Q: What is the target?

A: It is a cupin domain-containing protein from Haloarculaceae. The site is a largely nonpolar stretch of beta sheet, bordered by a short helix and loops that carry acidic side chains.

Q: Here is the target sequence: MPSLRLTRPLDATELKVNVRRLRPGDEIPLHVHGTQEEAFVPLDGPGRMRVADEEISVPAGAVFTVPPSTPRGAVNRGDEPRDWLMVGAPPTGGPEQWGVDYEILE

And here is the starting design, an 80-residue minibinder: MNKKEILKKLKEEFKLLYEFLFKDPKKNPDKYVKREVEFTIGDETYTAILYVPKDAPPSEYVEKLQKIIKKIKELIKKLL

This is the structural model for those sequences.
């Protein structure tokens, strides 16, 4: 699953910023963050998220926010790639912090 | 526009996005209400639930947020 990590190139101090491409059949597993609130924005077409125990459709350009303890994930059930802007605050939880701020639930 | 200029403009837009989505609603929760709002993208209309200011039309808030997101999208496409 391709990812463009923008936090360092932007010199961002308040945000963690990623662009992720979900190809058909790709998914971000259901997970939680301990401290990070996230905003999810599908960039070119509607995207599908799992939020708590629901699956929802988020329109392209819409901003969907998820508080820290709310389970979230994303899935591409279509036949086209979908690019997502994913922004978190505070900018916690990176590869070096696996199991510190986030926990996979599936 | 070169990559350095693109990233500088993105940083400015992400500062606005941070204030809009995270800083102002957390600092002033009494000024915001959870509402179902409409987004218009091209000739399509979508519905989403957002925290929006109580004292402004939801359409004005959504329009300002959409302008920020549109600029971010345009700048990101230049990086890809």
């Amino acid at each position: 699953m391709p990812s463009l990590r923008l936090t360092r190139p932007l010199d961002a101090t308040e945000l963690k910023v990623n662009v992720r491409r979900l190809r058909p059949g790709d998914e971000i597993p259901l997970h939680v963050h301990g401290t990070q609130e996230e905003a999810f924005v599908p960039l070119d077409g509607p995207g599908r998220m799992r939020v708590a125990d629901e699956e929802i459709s988020v329109p392209a350009g819409a901003v969907f926010t998820v508080p820290p303890s709310t389970p979230r994930g994303a899935v591409n059930r279509g036949d086209e790639p979908r690019d997502w802007l994913m922004v978190g605050a505070p900018p916690t939880g990176g590869p070096e912090q696996w199991g510190v701020d986030y926990e996979i639930l599936e | 526009m070169n990559k350095k200029e693109i990233l500088k403009k993105l940083k400015e837009e992400f500062k606005l996005l941070y204030e809009f989505l995270f800083k102002d609603p957390k600092k002033n929760p009494d000024k915001y209400v959870k509402r179902e709002v409409e987004f218009t993208i091209g000739d399509e209309t979508y519905t989403a639930i957002l925290y929006v200011p109580k004292d402004a039309p939801p359409s004005e808030y959504v329009e300002k947020l959409q302008k920020i997101i549109k600029k971010i999208k345009e700048l990101i496409k230049k990086l890809l």

How do they meet?

A: The binder's first helix lies against target Leu10, Leu15 and Ala89, while its second reaches target Val41, Leu43 and Val63. Its two strands sit near target Pro59 to Thr65. All structures and binding effects here are computed, with no experiment to confirm them. Each variant is compared with the parent, the best design so far.

Q: What comes of Phe14Trp with Thr47Phe? Binder Phe14, on the first helix, nestles among target Leu10, Leu15, Val17 and Leu85, while Thr47, on the second strand, grazes target Pro59.

A: The modelled interaction gets much weaker, and no reliable pose emerges. Tryptophan may be too bulky for the space that phenylalanine fills, although the strand edit could share the blame.

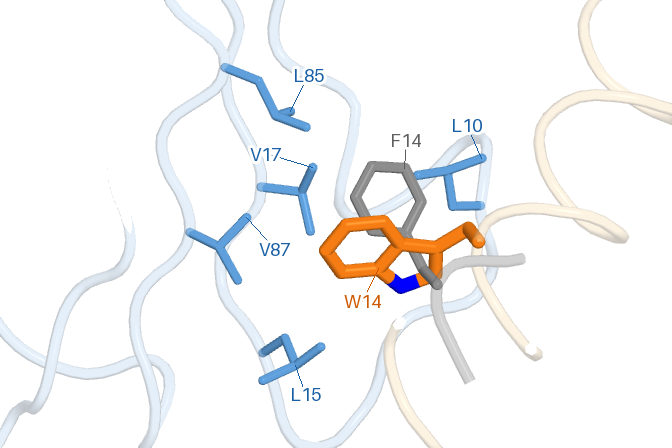
Phe14Trp near target Leu10, Leu15, Val17 and Leu85, with the old side chain gray, the new one orange and target residues blue. Only one of the repeated predictions is pictured each time, with dashes for its possible hydrogen bonds; the text follows the consensus of the predictions, so the two can differ.

Q: And Phe22Lys with Lys26Tyr, both on the first helix? Phe22 rests on target Leu15, Glu37 and Ala89, whereas Lys26 has no lasting contact.

A: This pair weakens the modelled interaction and leaves the binder's placement uncertain. Lysine could in principle pair with target Glu37, but it probably covers the neighbouring nonpolar surface less well than a ring.

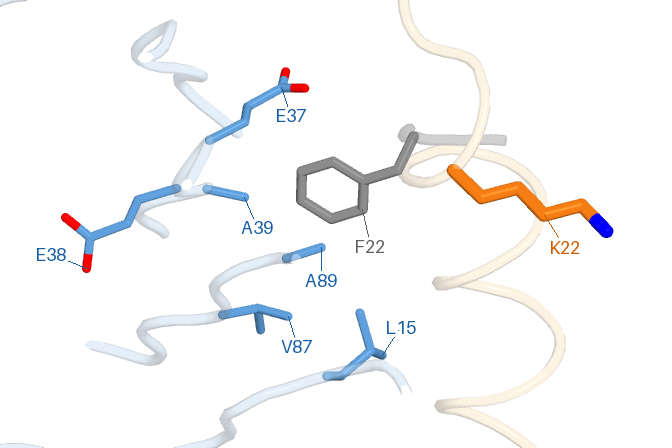
Phe22Lys beside target Leu15, Glu37, Val87 and Ala89.

Q: Binder Tyr18 lies against target Glu14, Leu15 and Ala89, and binder Ile69 against target Val41, Gly61 and Val63. What do Tyr18Phe and Ile69Val do?

A: The predicted interaction is weaker, with no dependable pose. The first helix loses a hydroxyl and the second a methyl group, and either trim might loosen the fit.

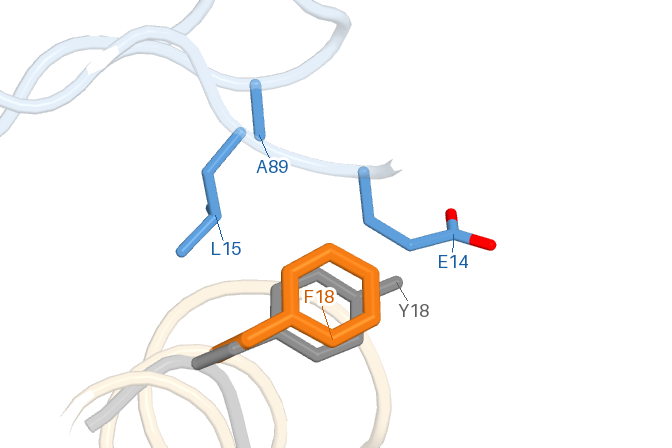
Tyr18Phe with target Glu14, Leu15 and Ala89.

Q: What about Leu17Trp alone? This first-helix leucine only brushes target Val87.

A: The modelled interaction becomes far weaker, and the binder cannot be placed with confidence. A light contact need not mean spare room, and the large indole may keep the helix from settling against the sheet.

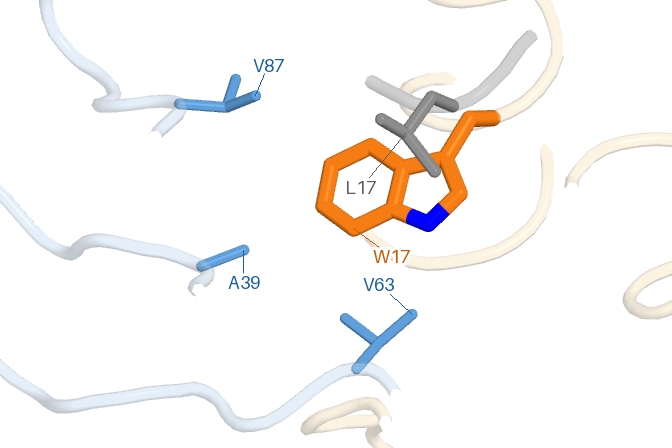
Leu17Trp, laid onto the parent's pose, near target Ala39, Val63 and Val87.

Q: On the binder's second helix, Lys73 touches target Leu43 and hydrogen-bonds to its backbone. How does Lys73Arg fare?

A: The modelled interaction gets stronger, and this variant becomes the parent. Arginine keeps those contacts and also reaches target Gly61, perhaps because its broad guanidinium group suits the exposed loop backbone. Elsewhere, binder Tyr46 gains contact with target Ala62 and a hydrogen bond to the backbone of Val63, while binder Leu21 and Phe39 lose some packing.

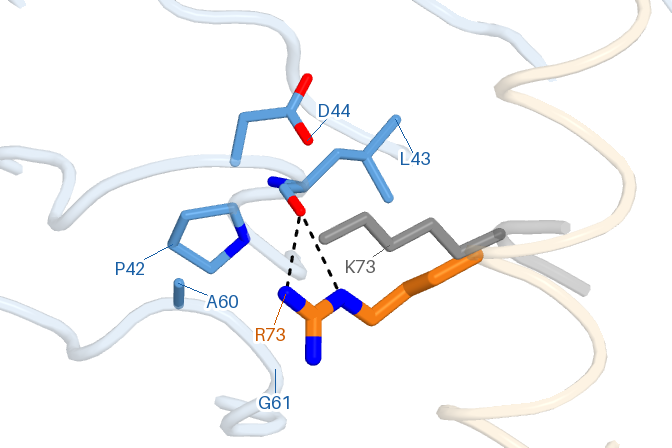
Lys73Arg among target Leu43, Asp44 and Gly61.

Q: What happens with Ile49Phe? Ile49, on the second strand, makes only glancing contact with target Thr65.

A: The predicted interaction is essentially unchanged, so the parent stays. Phe49 hydrogen-bonds to target Thr65 through its own backbone, while binder Tyr18 loses a hydrogen bond to target Glu14. The gain and loss may cancel.

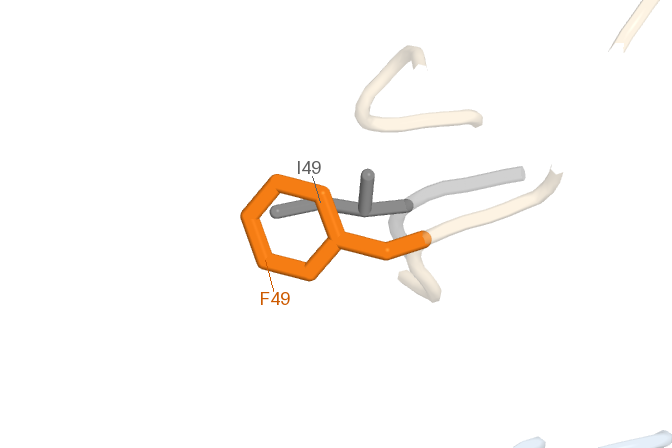
Ile49Phe, with no target residue close enough to draw.

Q: Next come Leu10Tyr, Lys11Met and Tyr18Lys on the first helix. Binder Leu10 skims the target's own Leu10, which binder Lys11 also touches while forming a salt bridge with target Asp11. Tyr18 hydrogen-bonds to target Glu14 and leans on Leu15.

A: Together they make the modelled interaction much weaker, with no settled pose. Methionine cannot form the salt bridge and lysine lacks tyrosine's ring, so there are several plausible causes.

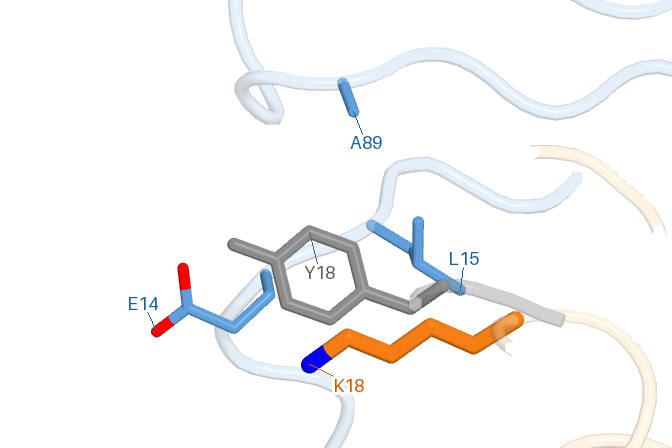
Tyr18Lys next to target Glu14, Leu15 and Ala89.

Q: What of Tyr18Pro with Gln66Val? Tyr18 has those same contacts with target Glu14 and Leu15, and Gln66, on the second helix, has no regular partner.

A: The modelled interaction weakens. Pro18 still touches target Leu15 but loses Glu14, and Val66 stays off the interface. Extra packing by binder Leu21 and Phe22 apparently cannot offset the missing hydrogen bond, and proline may also strain the helix.

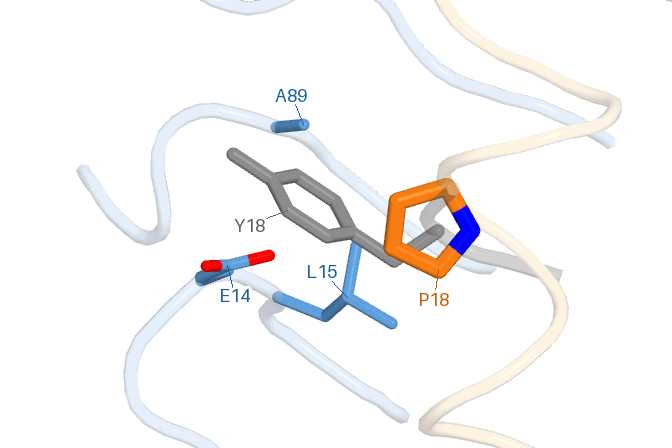
Tyr18Pro facing target Glu14, Leu15 and Ala89.

Q: Neither Lys34, on the binder's first strand, nor Ala48, on its second, consistently touches the target. What follows from Lys34Arg and Ala48Phe?

A: A stronger modelled interaction follows, and both edits are carried forward. Arg34 hydrogen-bonds to target Thr65, including its backbone, and rests against Pro67. Phe48 covers target Val63, with which binder Ile49 now pairs backbone to backbone. Although binder Ile41 and Tyr46 shed some contacts, the strands seem better anchored to the target's sheet. Neither edit can take the credit alone.

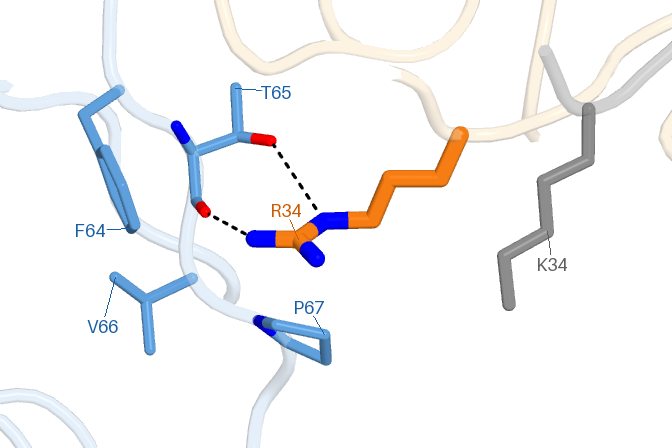
Lys34Arg alongside target Phe64, Thr65 and Pro67.

Q: How about Phe14Tyr, Leu17Gln and Arg34Lys? Phe14 sits in the target's cluster of leucines and valine, Leu17 grazes target Val87, and Arg34 holds target Thr65 and Pro67.

A: The predicted interaction is far weaker, and no trustworthy pose remains. The helix edits bring polar groups to a greasy surface, while lysine offers less scope for hydrogen bonding than arginine. Any of these could contribute.

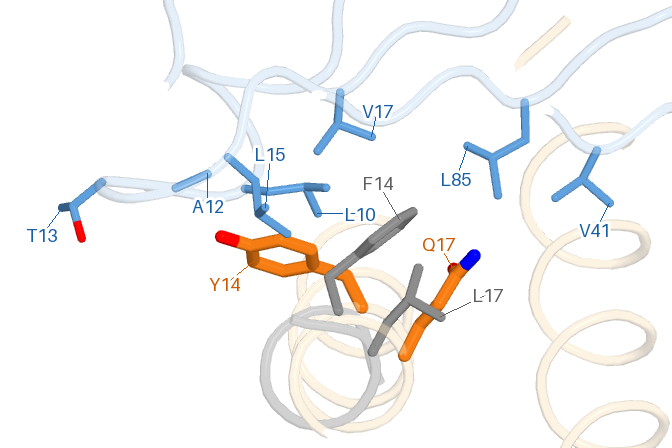
Phe14Tyr and Leu17Gln near target Leu10, Leu15, Val17, Val41 and Leu85.

Q: Binder Leu21, on the first helix, and Phe48 both press on target Val63. What do Leu21Ala and Phe48Tyr bring?

A: They weaken the modelled interaction sharply, leaving the docking unresolved. Shortening the leucine and adding a hydroxyl to the ring may each spoil the nonpolar cover over that valine.

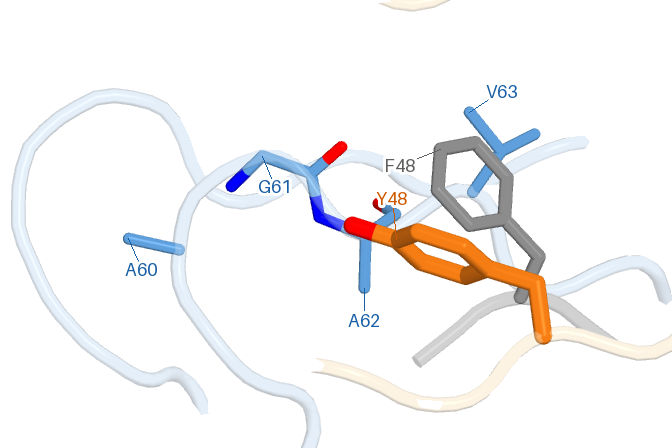
Phe48Tyr by target Gly61, Ala62 and Val63.

Q: And Leu17Gly with Leu50Thr? Leu17 lightly touches target Val87, and Leu50, on the second strand, just reaches target Thr65.

A: The modelled interaction is much weaker. Gly17 has no persistent contact and Thr50 only skims target Val63 and Thr65, though binder Lys11 adds packing against target Asp11. These small shifts do not explain so large a drop. Glycine may destabilize the helix, or the leucines may support the binder's own fold.

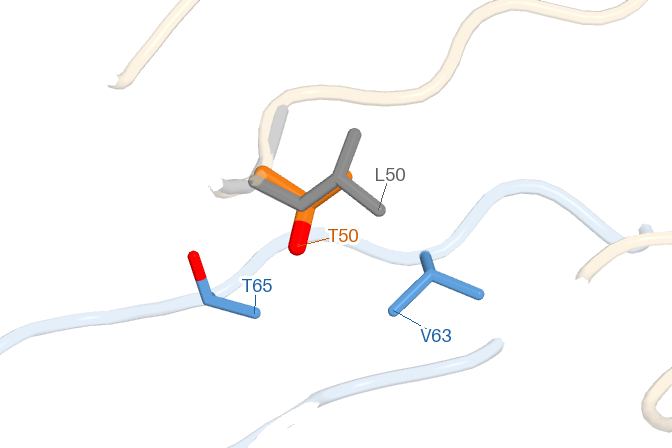
Leu50Thr with target Val63 and Thr65.

Q: What about Leu16Ile, Ile49Phe and Tyr51Trp? Leu16, on the first helix, is off the interface. On the second strand, Ile49 pairs with the backbone of target Val63 and Thr65 and touches Phe64, while Tyr51 brushes target Glu37 and Pro67.

A: The modelled interaction strengthens, making this the parent. Trp51 hydrogen-bonds to target Glu37, and Phe49 retains the backbone pairing with Thr65. Binder Leu21 shifts to target Thr65, and binder Phe39 gains contact with target Val63 as binder Phe48 loses it. The indole NH donating to a carboxylate is a plausible source of the gain, since Ile49Phe alone is neutral in an earlier parent, but no variant isolates it.

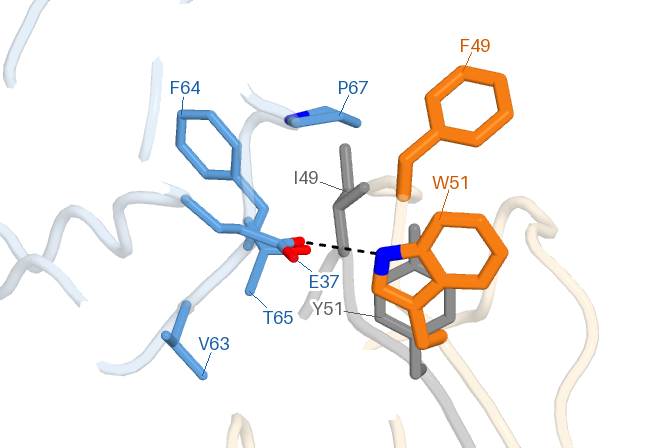
Ile49Phe and Tyr51Trp beside target Glu37, Phe64, Thr65 and Pro67.

Q: Binder Leu50 now lies against target Phe64, and Val62, on the binder's second helix, has no stable contact. How do Leu50Phe and Val62Ala turn out?

A: They give a stronger predicted interaction, and both are kept. Phe50 itself merely grazes target Thr65, and binder Ala62 remains out of contact. However, binder Phe48 regains target Val63, and binder Phe49 pairs with that valine's backbone and touches Phe64, while binder Phe39 and Ile41 lose contacts. The benefit may be indirect, through a better seating of the strand.

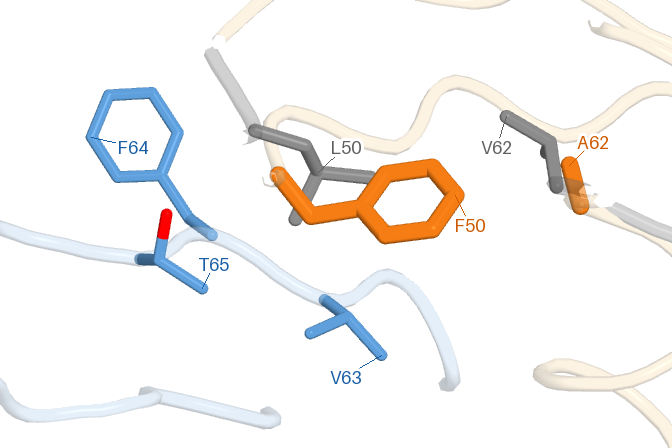
Leu50Phe and Val62Ala, shown with target Val63, Phe64 and Thr65.

Q: What is the effect of Leu17Phe with Arg73Trp? Leu17 is at the fringe of target Val87. Arg73 touches target Leu43 and Gly61 and hydrogen-bonds to the Leu43 backbone.

A: The modelled interaction gets weaker. Phe17 makes fuller contact with target Val87, and Trp73 lies against target Leu43 and Asp44, but the hydrogen bond is gone. Binder Ile76 also loses target Leu85. The added bulk seemingly fails to repay those losses.

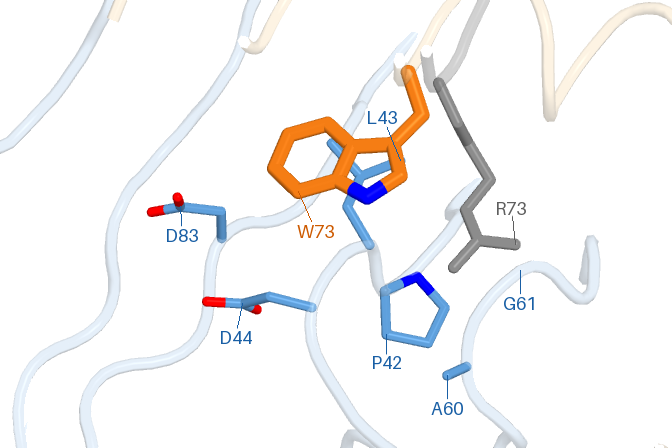
Arg73Trp near target Leu43, Asp44 and Gly61.

Q: And Leu7Ala, Tyr18Gln and Leu79Ile? On the first helix, Leu7 meets target Pro9, and Tyr18 bonds to target Glu14 while covering Leu15 and Ala89. Leu79, on the second, skims target Leu6.

A: Here the predicted interaction weakens greatly, with no clear pose. Glutamine can hydrogen-bond but lacks a ring's broad face, and alanine may fall short of the proline. The separate effects are unknown.

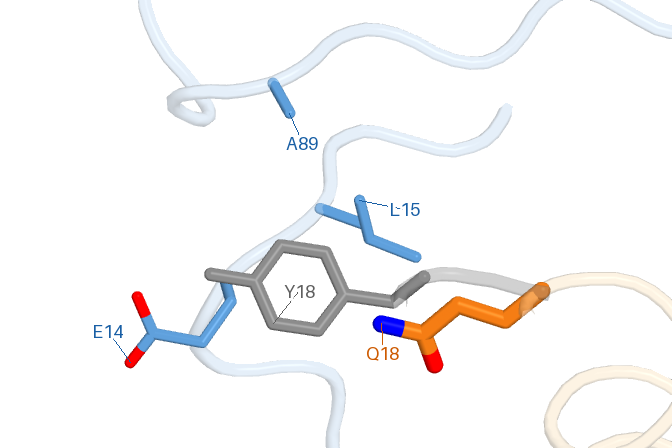
Tyr18Gln amid target Glu14, Leu15 and Ala89.

Q: Binder Phe22 now spans target Leu15, Glu37, Glu38, Val87 and Ala89, while Phe50 just touches target Thr65. What do Phe22Met and Phe50Asn do?

A: The result is a much weaker modelled interaction. Met22 contacts target Glu38, Ala39, Val87 and Ala89 but loses Leu15 and Glu37. Asn50 hydrogen-bonds to the backbone of target Val63, while binder Phe49 loses its pairing there and binder Tyr18 its bond to target Glu14. The new polar contact may come at the cost of the existing fit.

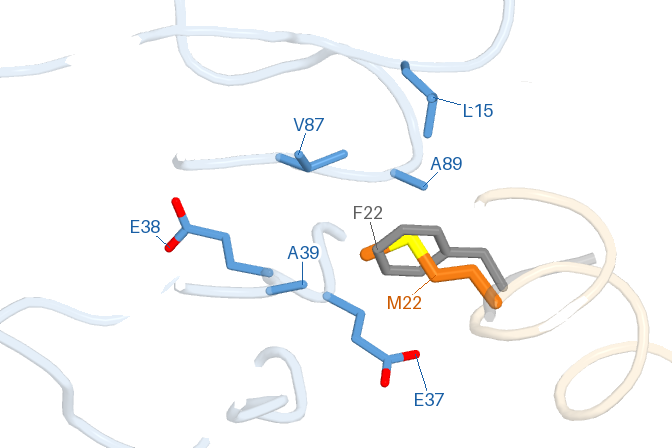
Phe22Met among target Leu15, Glu37, Ala39, Val87 and Ala89.

Q: How about Lys11Phe with Phe48Trp? Lys11 touches target Leu10 and pairs its charge with Asp11, and Phe48 covers target Ala62 and Val63.

A: The modelled interaction becomes far weaker. Phe11 only brushes its old partners and cannot form the salt bridge. Trp48 keeps target Ala62 but loses Val63, as does binder Leu65. Both the lost charge pair and the poorer packing probably matter.

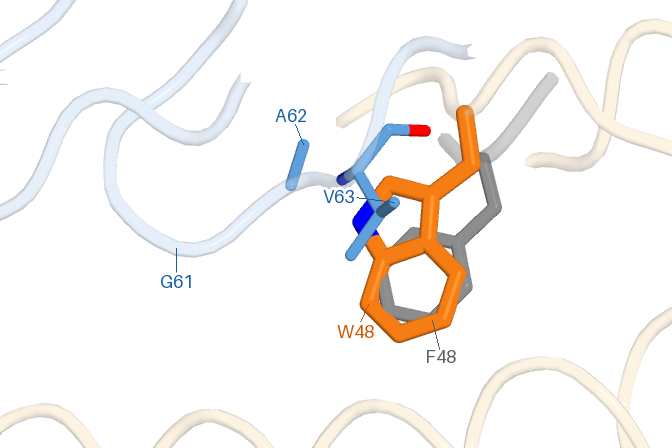
Phe48Trp next to target Gly61, Ala62 and Val63.

Q: What comes of Lys11Met, Phe49Asp and Leu80Gln? Lys11 has that salt bridge, Phe49 pairs with the target strand and touches its Phe64, and the binder's terminal Leu80 grazes target Leu4 and Asp83.

A: The predicted interaction is much weaker, and the binder finds no convincing position. Removing a positive charge and adding a negative one is likely unhelpful against this acidic target, and aspartate is also a poor strand former.

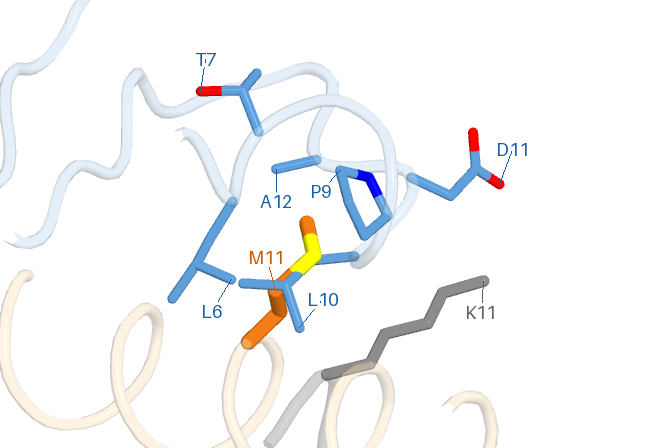
Lys11Met, laid onto the parent's pose, near target Pro9, Leu10 and Asp11.

Q: Which design comes out best overall?

A: It is the one carrying Leu16Ile, Lys34Arg, Ala48Phe, Ile49Phe, Leu50Phe, Tyr51Trp, Val62Ala and Lys73Arg. Its modelled interaction is much stronger than the starting design's, and its interface is confidently predicted.

Its sequence is: MNKKEILKKLKEEFKILYEFLFKDPKKNPDKYVRREVEFTIGDETYTFFFWVPKDAPPSEYAEKLQKIIKKIRELIKKLL

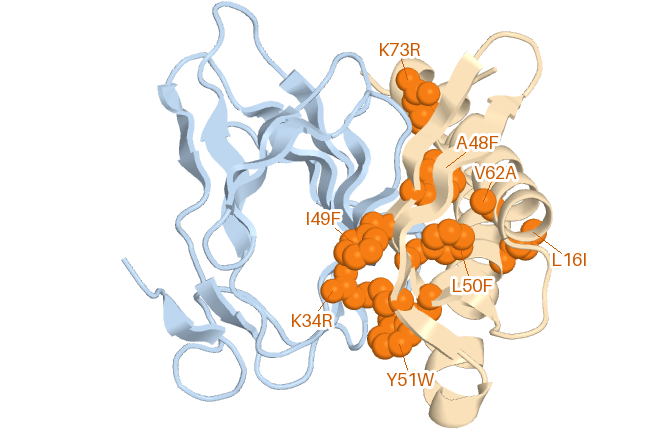
The whole final complex, with the target pale blue, the binder pale orange and side chains that differ from the start as orange spheres.

Q: So what does this target want from a binder?

A: On the binder's first helix, the predictions favor Phe14 and Phe22 over the nonpolar patch around target Leu15, with Leu17 and Leu21 alongside. At the rim, they favor a positive Lys11 for target Asp11 and Tyr18's ring and hydroxyl for target Glu14. On the second helix, aliphatic Leu65, Ile69 and Ile76 cover the sheet, while Arg73 donates to the backbone of target Leu43.

Along the binder's strands, they favor backbone pairing from position 49 to target Val63 and Thr65, Phe48 over that valine, and the donors Arg34 and Trp51 facing target Thr65 and Glu37 respectively.

They disfavor tryptophan at binder position 17. With less certainty, because those edits come in combinations, they also disfavor enlarging or hydroxylating the rings at 14 and 48, replacing Tyr18 or Phe22, removing the charge at 11, and putting glycine or proline in the first helix.